# Tuning a nanobody against an RNA 2',3'-cyclic phosphodiesterase

The target is an RNA 2',3'-cyclic phosphodiesterase from Bacilli: MSGAPHYFIGIHLPEELQNYFSKWQEALTNKLPYKQWYNKKDLHITLKFLGAMEEEKLDMLSESLLSAKNFSSFDIQLGGIGTFGNPTKPRVLWAGVQKNDRLEELHHLVEQRAAQLGFPKENRIYRPHITLAKRWKAHPQEDYTDSLTNIQKQYTETKIMHVGEVIVFQIHPGRKQKYEPVKTYVLRKVSNS

The starting binder is a nanobody: QVQLVESGGGSVQAGGSLRLSCAASGVDSSNVQLGWFRQAPGKQREFVAAIDLLGGEIYYADSVKGRFTITRDNAKNTMYLQMDSLKPEDTAVYYCNAQVLKGGIPTEYYWGQGTQVTVSS

The predicted pose of the binder on its target:
Amino acid sequence: MSGAPHYFIGIHLPEELQNYFSKWQEALTNKLPYKQWYNKKDLHITLKFLGAMEEEKLDMLSESLLSAKNFSSFDIQLGGIGTFGNPTKPRVLWAGVQKNDRLEELHHLVEQRAAQLGFPKENRIYRPHITLAKRWKAHPQEDYTDSLTNIQKQYTETKIMHVGEVIVFQIHPGRKQKYEPVKTYVLRKVSNS
Amino acid sequence: QVQLVESGGGSVQAGGSLRLSCAASGVDSSNVQLGWFRQAPGKQREFVAAIDLLGGEIYYADSVKGRFTITRDNAKNTMYLQMDSLKPEDTAVYYCNAQVLKGGIPTEYYWGQGTQVTVSS
């Protein structure tokens, strides 16, 4: 029997922002030695990683998340370049997500619903971001701190994104486009938001 | 305004210990990543150690692993570098570095003025 599928809950980027950030990826792929640059259609903001689960638990979670439909849609600001990991060869390169109280509330809702079904609570502070690339290539040396500083100074423009959906994604590790929406929750539309 | 103040440098015999401090002011500890770099005379600056936001992940250069320990006091927004089993090749000016995120967006990098560490054989 094959292993159970893996899932996460997240926010999908609309096509115009996928195209916008893919231009960042294209400009940076020759400057930074990452093994994996995300397919632009896989760009997203993670709300919670769920890991492997059986179909019955996915069904229970999907029903629990129906309450997201009562959450009002909202806008967020995206932009800036940051990293996670060793500052000279960081594991992850990301585009920033500006702090937003509504996004934090949505994250809290998702955490609460998952915790009620026994998913582990996340103890670390939520750091929303859009992963652009990961898995630094092994090199005999190279300190990229100055290059990364210069890149961060160049990539300061921000964009507004409307958050109108929460999606449960299935992860397909062997595919070019790895993330498949398996359940979508449309947030409540606000006429003057 | 963000400011970085290093302290704790000095002279010590090989095998000895020193503790460096870097106090960061003007920034919320949840939005700053801190690190130590060093530069010996005539050499390029090299990475020593770093600690991520709120002290979650820690990174060391291979040359200092097992001898140096980085820690962070989030309440004081201060980073420490405990340097044990010091060697003459550890002699350098040690610089504190900060990456500041504002509202989740990286905005600024800062460097301290440096503190001299000298290790005699």

The nanobody's CDR2 lies near the target's G85–T88 loop, R91, I125 and R127. CDR3 crosses the strands carrying target G79–G82 and W94, and reaches a helix at T149 and Q152. Framework F37, R45 and F47 also make contact.

Every structure and outcome here is a model's prediction, untested by experiment. Numbering is sequential along each chain, with no antibody scheme. Each candidate mutates the best binder so far, called the template, and is compared with it.

## 1. Positions 54 and 57

In CDR2, L54 rests against target I125, and E57 forms a salt bridge with target R91. L to I at position 54 with E to S at position 57: keep or toss?

Either, since predicted binding is about the same; the template stays. I54 meets target F84, and S57 has no lasting partner. A new hydrogen bond from binder D52 to the target's G85 backbone may offset the lost salt bridge.

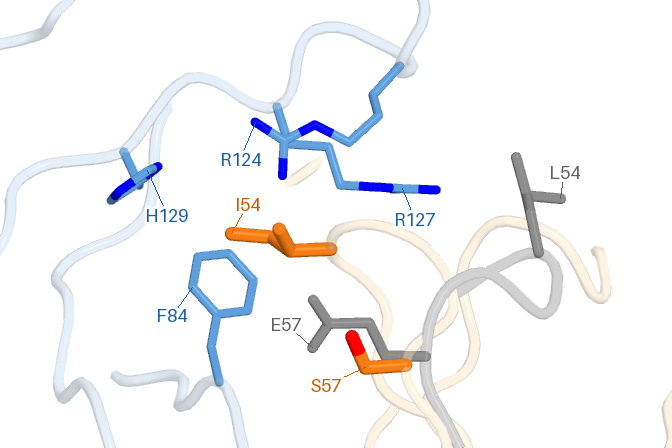
Mutations at 54 and 57 near target F84, R124, R127 and H129, with the old binder laid onto the new pose (old side chains gray, new orange, target blue). In every panel, a dashed line is a polar contact in that particular model; the text follows the consensus of the predictions, so the two can differ.

## 2. Position 59

Y59 in CDR2 lies against target G85 and N86. What happens to affinity with Y to K at position 59?

Predicted affinity falls sharply, and the template stays. The candidate cannot be placed reliably on the target. A flat ring probably covers this loop better than a flexible, charged chain.

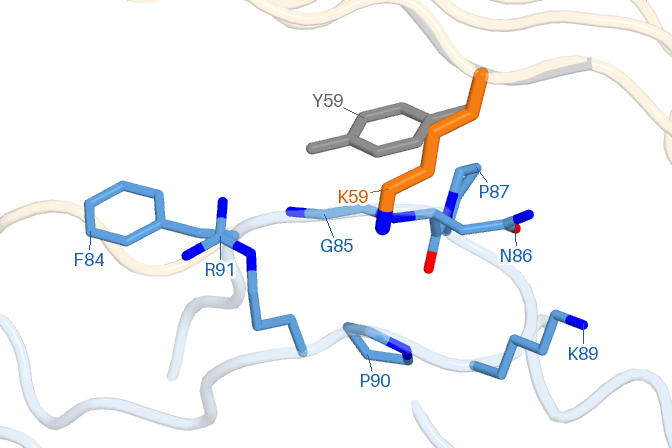
Y to K at 59, laid onto the template's pose, near target G85, N86 and R91.

## 3. Positions 59, 101 and 105

Y59 covers target G85 and N86; in CDR3, L101 touches target W94, and I105 touches G79 and Q98. How would you evaluate Y to L at position 59, L to V at position 101 and I to H at position 105 together?

Expected affinity decreases greatly, so none is kept. The binding position is again uncertain. Losing the ring at 59 may contribute, but the effects cannot be separated.

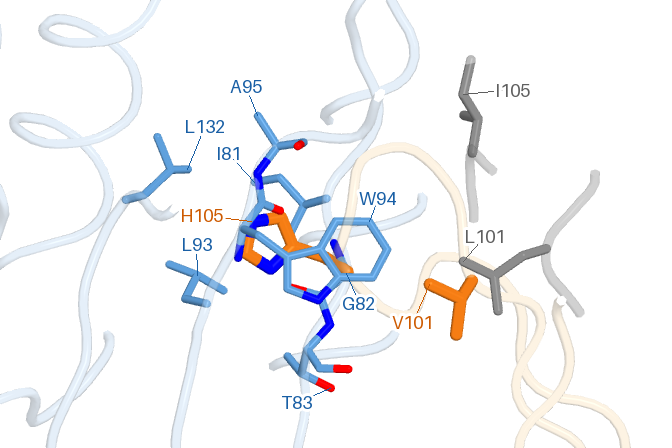
Mutations at 101 and 105, laid onto the template's pose, near target I81, G82 and W94.

## 4. Position 54

L54 leans on target I125. Where does Y in its place, L to Y at position 54, belong: stronger binder, weaker binder or no change?

Stronger binder, by prediction, and this becomes the template. Y54 meets target F84, W94 and R127. Its broad ring plausibly suits aromatic and arginine neighbors better than leucine does.

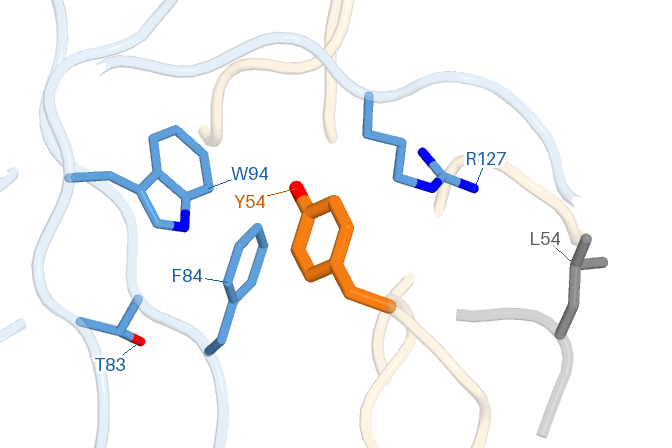
L to Y at 54 near target F84, W94 and R127, with the old binder laid onto the new pose.

## 5. Position 105

I105 now contacts target G96 and Q98. Should you worry that I to L at position 105 might wreck binding?

Yes, binding is predicted to worsen greatly, and the template stays. No dependable pose emerges. The contacts do not explain why so modest a change costs so much in this template.

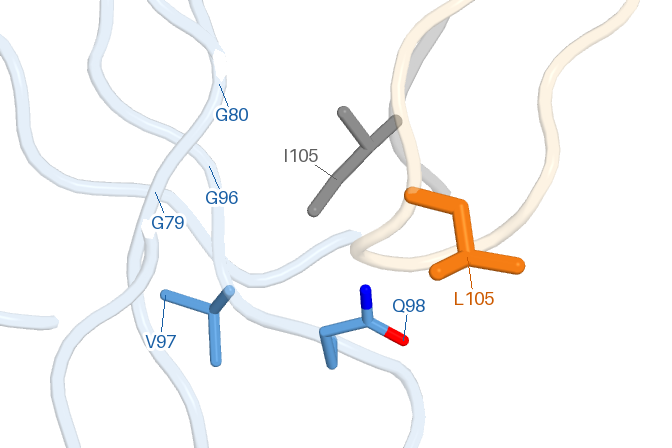
I to L at 105, laid onto the template's pose, near target G79, G96 and Q98.

## 6. Position 106

P106 in CDR3 sits against target G82 and W94. P to S at position 106: keep or toss?

Keep; predicted binding improves, making this the template. S106 holds no consistent contact, but binder G104 gains a backbone hydrogen bond with target V97, L101 meets W94, and Y54 reaches R124. Removing proline's rigid ring may let CDR3 settle along the strands.

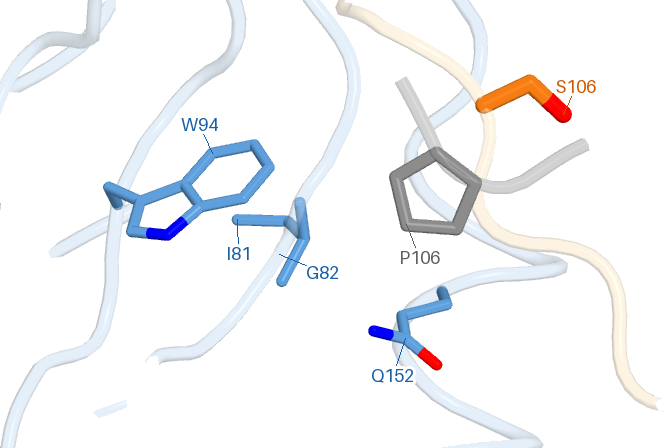
P to S at 106 near target I81, G82, W94 and Q152.

## 7. Positions 105 and 109

I105 touches target G79, V97, Q98 and T158, while Y109 in CDR3 contacts T149 and hydrogen-bonds to Q152 on the target's helix. What happens to affinity with I to L at position 105 and Y to Q at position 109?

Predicted affinity holds steady, and the template stays. L105 trades target T158 for L78, and Q109 retains only T149. Leucine is now tolerated, perhaps because S106 loosens the loop.

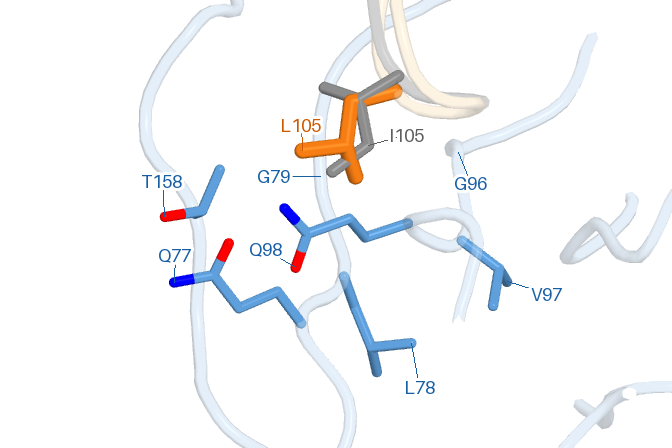
I to L at 105 near target L78, G79, V97, Q98 and T158.

## 8. Positions 30, 59 and 103

S30 in CDR1 bonds through its backbone to target R127, Y59 covers G85 and N86, and G103 in CDR3 pairs backbones with K99. How do you assess S to Y at position 30, Y to T at position 59 and G to S at position 103?

Computed affinity decreases greatly; all are dropped. Y30 adds target I125, but T59 loses the loop and S103 loses the backbone bond. Either loss could matter.

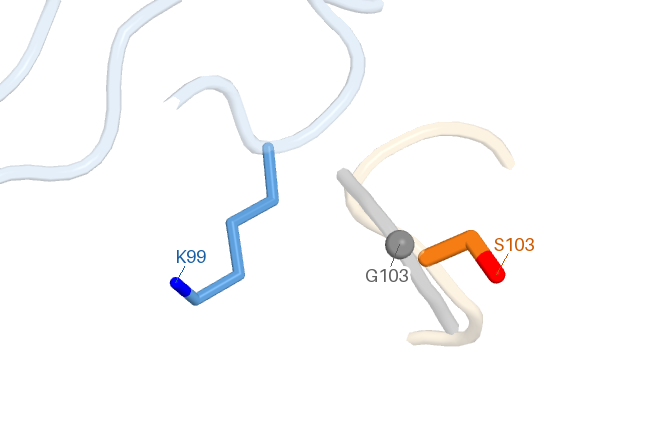
G to S at 103 beside target K99.

## 9. Positions 30, 33 and 109

S30 bonds to target R127, Q33 in CDR1 grazes G85 and P87, and Y109 meets T149 and Q152. Is the combination of S to D at position 30, Q to N at position 33 and Y to Q at position 109 stronger, weaker or unchanged?

It is a stronger predicted binder and the new template. D30 keeps its bond and adds target I125, Q109 hydrogen-bonds to T149, and N33 has no stable partner. Binder D52 gains contact with target F84 and a hydrogen bond to the G85 backbone. The shorter N33 may make room, though no mutation is isolated here.

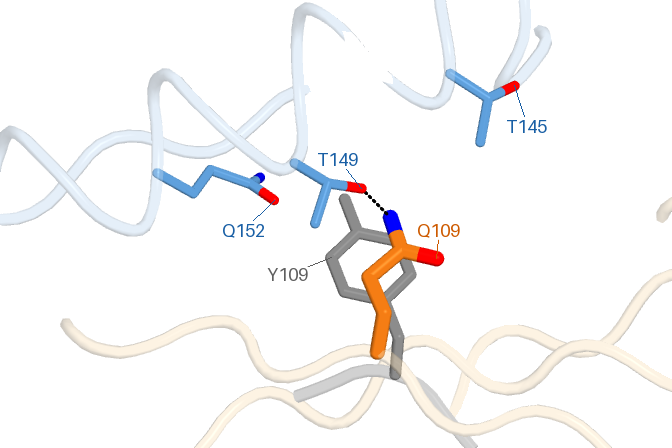
Y to Q at 109 near target T145, T149 and Q152.

## 10. Positions 31, 101 and 104

N31 in CDR1 brushes target R127, L101 touches W94, and G104 pairs backbones with V97. Are N to T at position 31, L to A at position 101 and G to L at position 104 cause for worry?

Yes, predicted binding is much worse, and the template stays. T31 bonds to target R127 as D30 lets go. A101 still touches W94, while L104 meets Q98 without the V97 bond. That loss and the smaller side chain at 101 are plausible costs.

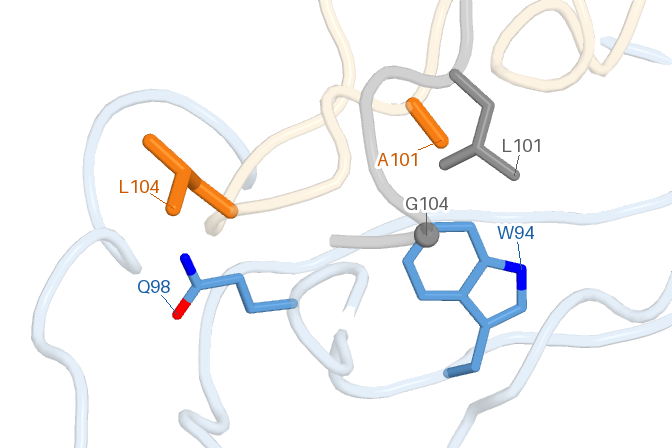
Mutations at 101 and 104 near target W94 and Q98, with the old binder laid onto the new pose.

## 11. Positions 52, 59 and 104

D52 in CDR2 touches target F84 and bonds to G85, Y59 covers G85 and N86, and G104 pairs with V97. D to T at position 52, Y to N at position 59 and G to Y at position 104: keep or toss?

Toss; modelled binding worsens greatly. Y104 keeps the backbone bond and adds target Q98, K99 and R127, but T52 only skims G85 and N59 retains just N86. The weaker hold around G85 may outweigh the gains.

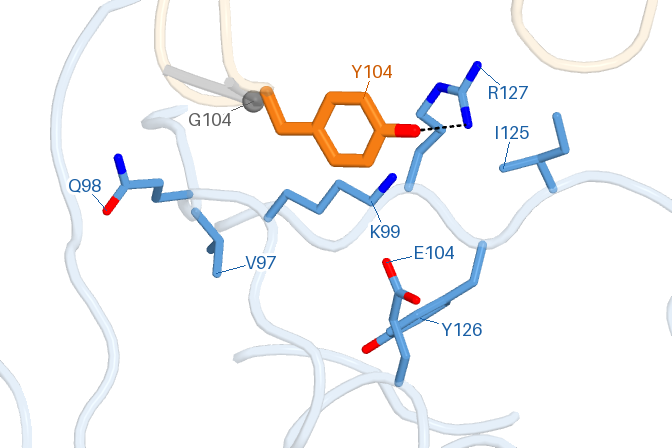
G to Y at 104 near target V97, Q98, K99 and R127.

## 12. Positions 30, 55 and 103

D30 contacts target I125 and R127, G55 in CDR2 grazes R124, and G103 pairs with K99. What happens to affinity with D to E at position 30, G to S at position 55 and G to R at position 103?

Predicted affinity falls, so the template stays. S55 and R103 behave much like the glycines. E30 loses the R127 bond and binder D52 releases target F84 and G85, which may explain the decline.

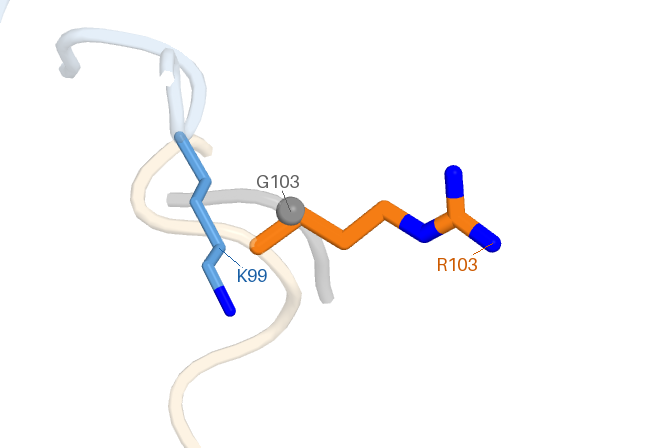
G to R at 103 beside target K99.

## 13. Positions 31 and 105

N31 brushes target R127, and I105 touches Q77, G79, V97, Q98 and T158. How would you evaluate N to I at position 31 with I to L at position 105?

Expected affinity increases, and both enter the template. I31 stays peripheral, while L105 trades target Q77 for L78. Binder S29 takes over the R127 bond from D30, and V32 meets target F84 and R127. Better seating of either CDR could be responsible.

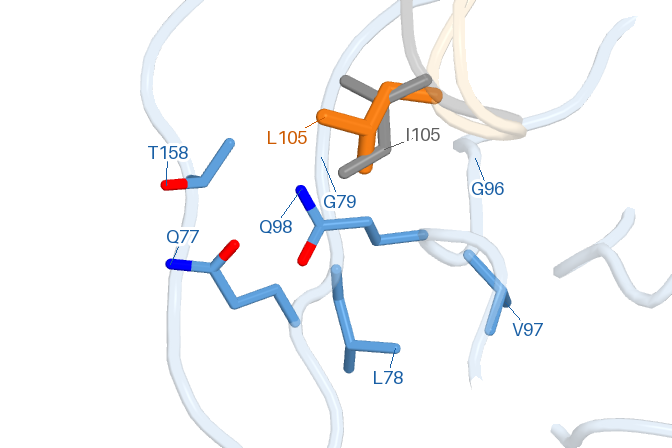
I to L at 105 near target Q77, L78, V97, Q98 and T158.

## 14. Position 33

N33 now hydrogen-bonds to the target's G85 backbone. Which bin takes N to Q at position 33: stronger, weaker or no change?

Weaker, by prediction; N33 stays. Q33 keeps the bond and adds target P87, but binder S29 loses its bond to R127, V32 its contact with F84, and D52 its bond to G85. The longer side chain seems to displace its neighbors.

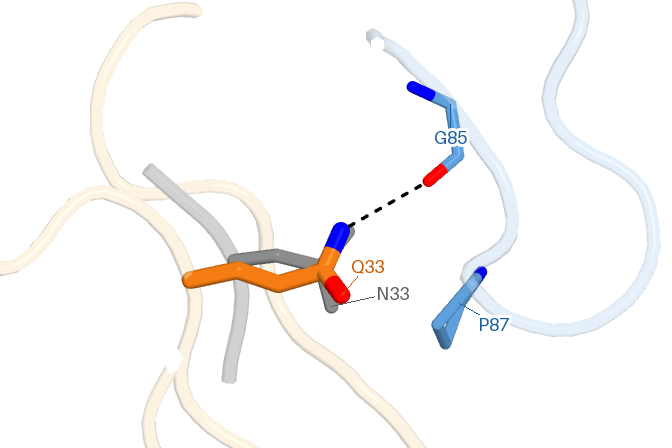
N to Q at 33 beside target G85 and P87.

## 15. Positions 57, 59 and 99

E57 pairs with target R91, Y59 covers G85 and N86, and the binder's Q99 in CDR3 hydrogen-bonds to T83. Should E to Y at position 57, Y to N at position 59 and Q to V at position 99 worry you?

Yes, binding is predicted to worsen, and the template stays. Y57 lies against target R91 without a salt bridge, N59 disengages, and V99 touches P87. Binder R45 also loses its salt bridge to target D146. The new packing apparently cannot repay these losses.

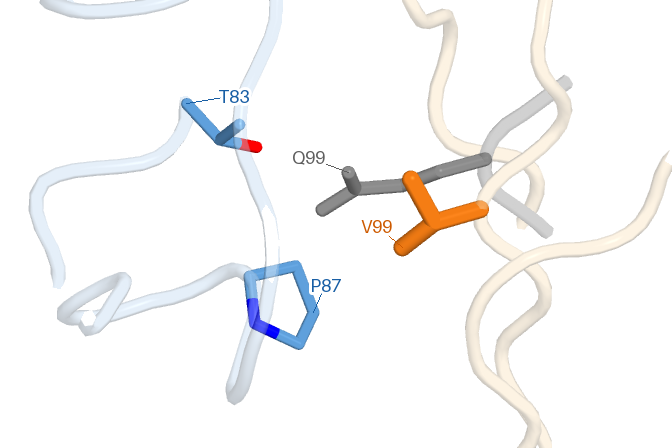
Q to V at 99 near target T83 and P87.

## 16. Positions 52 and 107

D52 bonds to target G85 and forms a salt bridge with R91. T107 in CDR3 pairs backbones with target I81, touches G82 and W94, and hydrogen-bonds to Q152. D to N at position 52 with T to K at position 107: keep or toss?

Toss; predicted binding is far worse. Neutral N52 merely grazes G85, and K107 abandons threonine's partners for target T83. Losing either the charge or the compact fit could be responsible.

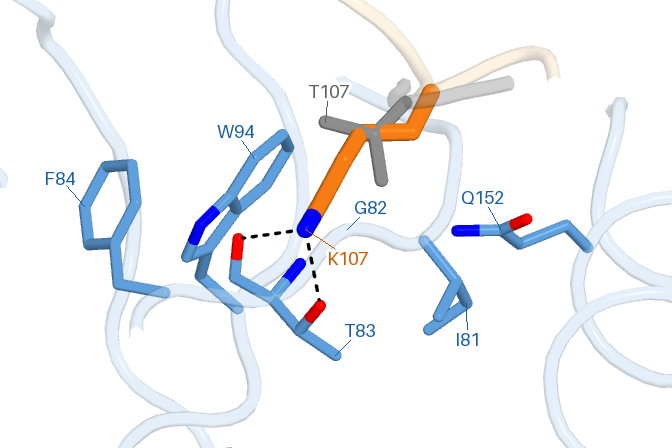
T to K at 107 near target I81, T83, W94 and Q152.

## 17. Position 103

G103 pairs backbones with target K99. What happens to affinity with G to D at position 103?

Predicted affinity holds steady, and the template stays. D103 preserves that bond and adds one to target Q98. The addition may only repay the cost of shedding water from a charged group.

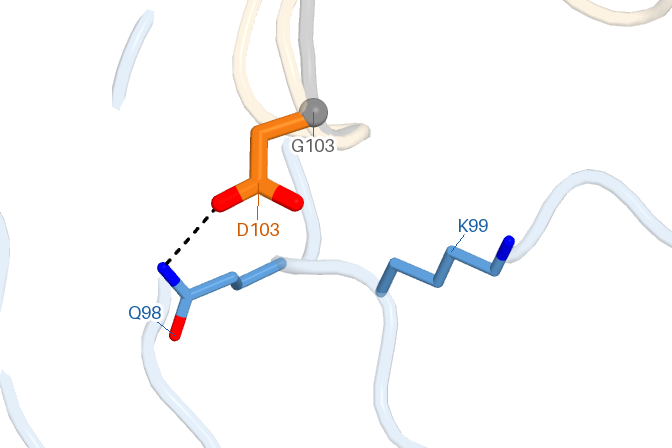
G to D at 103 beside target Q98 and K99.

## 18. Positions 33, 54 and 105

N33 bonds to target G85, Y54 meets F84, R124 and R127, and L105 spans L78, G79, V97, Q98 and T158. How do you assess N to Q at position 33, Y to W at position 54 and L to V at position 105?

Computed affinity decreases greatly; none is kept. W54 retains its partners and bonds to the target's I125 backbone, but the shorter V105 misses L78 and T158. The contacts lost in candidate 14 vanish again, so Q33 probably shares responsibility.

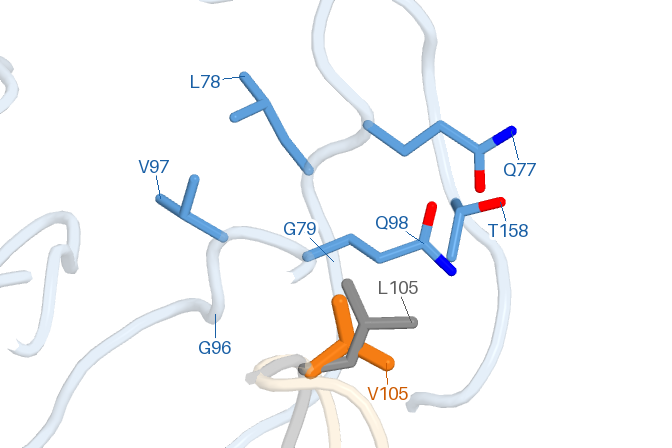
L to V at 105 near target L78, G79, V97, Q98 and T158.

## The final design

Candidate 13 is the best overall, with a confidently modelled interface and far better predicted binding than the start. It carries D30, I31, N33, Y54, L105, S106 and Q109.

Its sequence is: QVQLVESGGGSVQAGGSLRLSCAASGVDSDIVNLGWFRQAPGKQREFVAAIDLYGGEIYYADSVKGRFTITRDNAKNTMYLQMDSLKPEDTAVYYCNAQVLKGGLSTEQYWGQGTQVTVSS

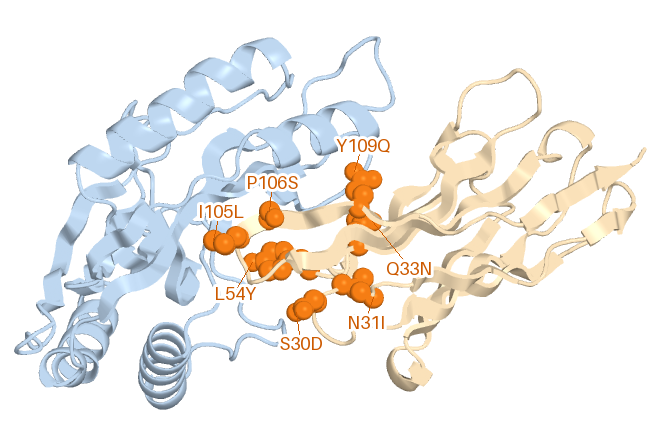
The final complex, with the target pale blue, the binder pale orange and side chains that differ from the start as orange spheres.

## What this target wants

Around the target's G85 loop, the predictions favor a short amide at binder position 33, aspartate at 52 and tyrosine at 59. Binder D52 and E57 face target R91, though E57 appears less essential. An aromatic tyrosine at 54 suits target F84, R124 and R127. Framework F37 and F47 cover target P87 and T88, and R45 pairs with D146; these are never varied.

Along the strands, the predictions favor a CDR3 that makes backbone bonds: G103 to target K99, G104 to V97, and compact T107 to I81. Binder Q99 bonds to target T83, and L101 rests on W94. Serine beats proline at 106, and leucine at 105 succeeds only in designs carrying that serine. Position 103 tolerates aspartate without gain.

The predictions argue against lengthening N33 or replacing Y59. Changes at 52, 101, 104 and 107 also fare badly, though only in combinations. Above all, they discourage adding a contact at the cost of its neighbors' contacts.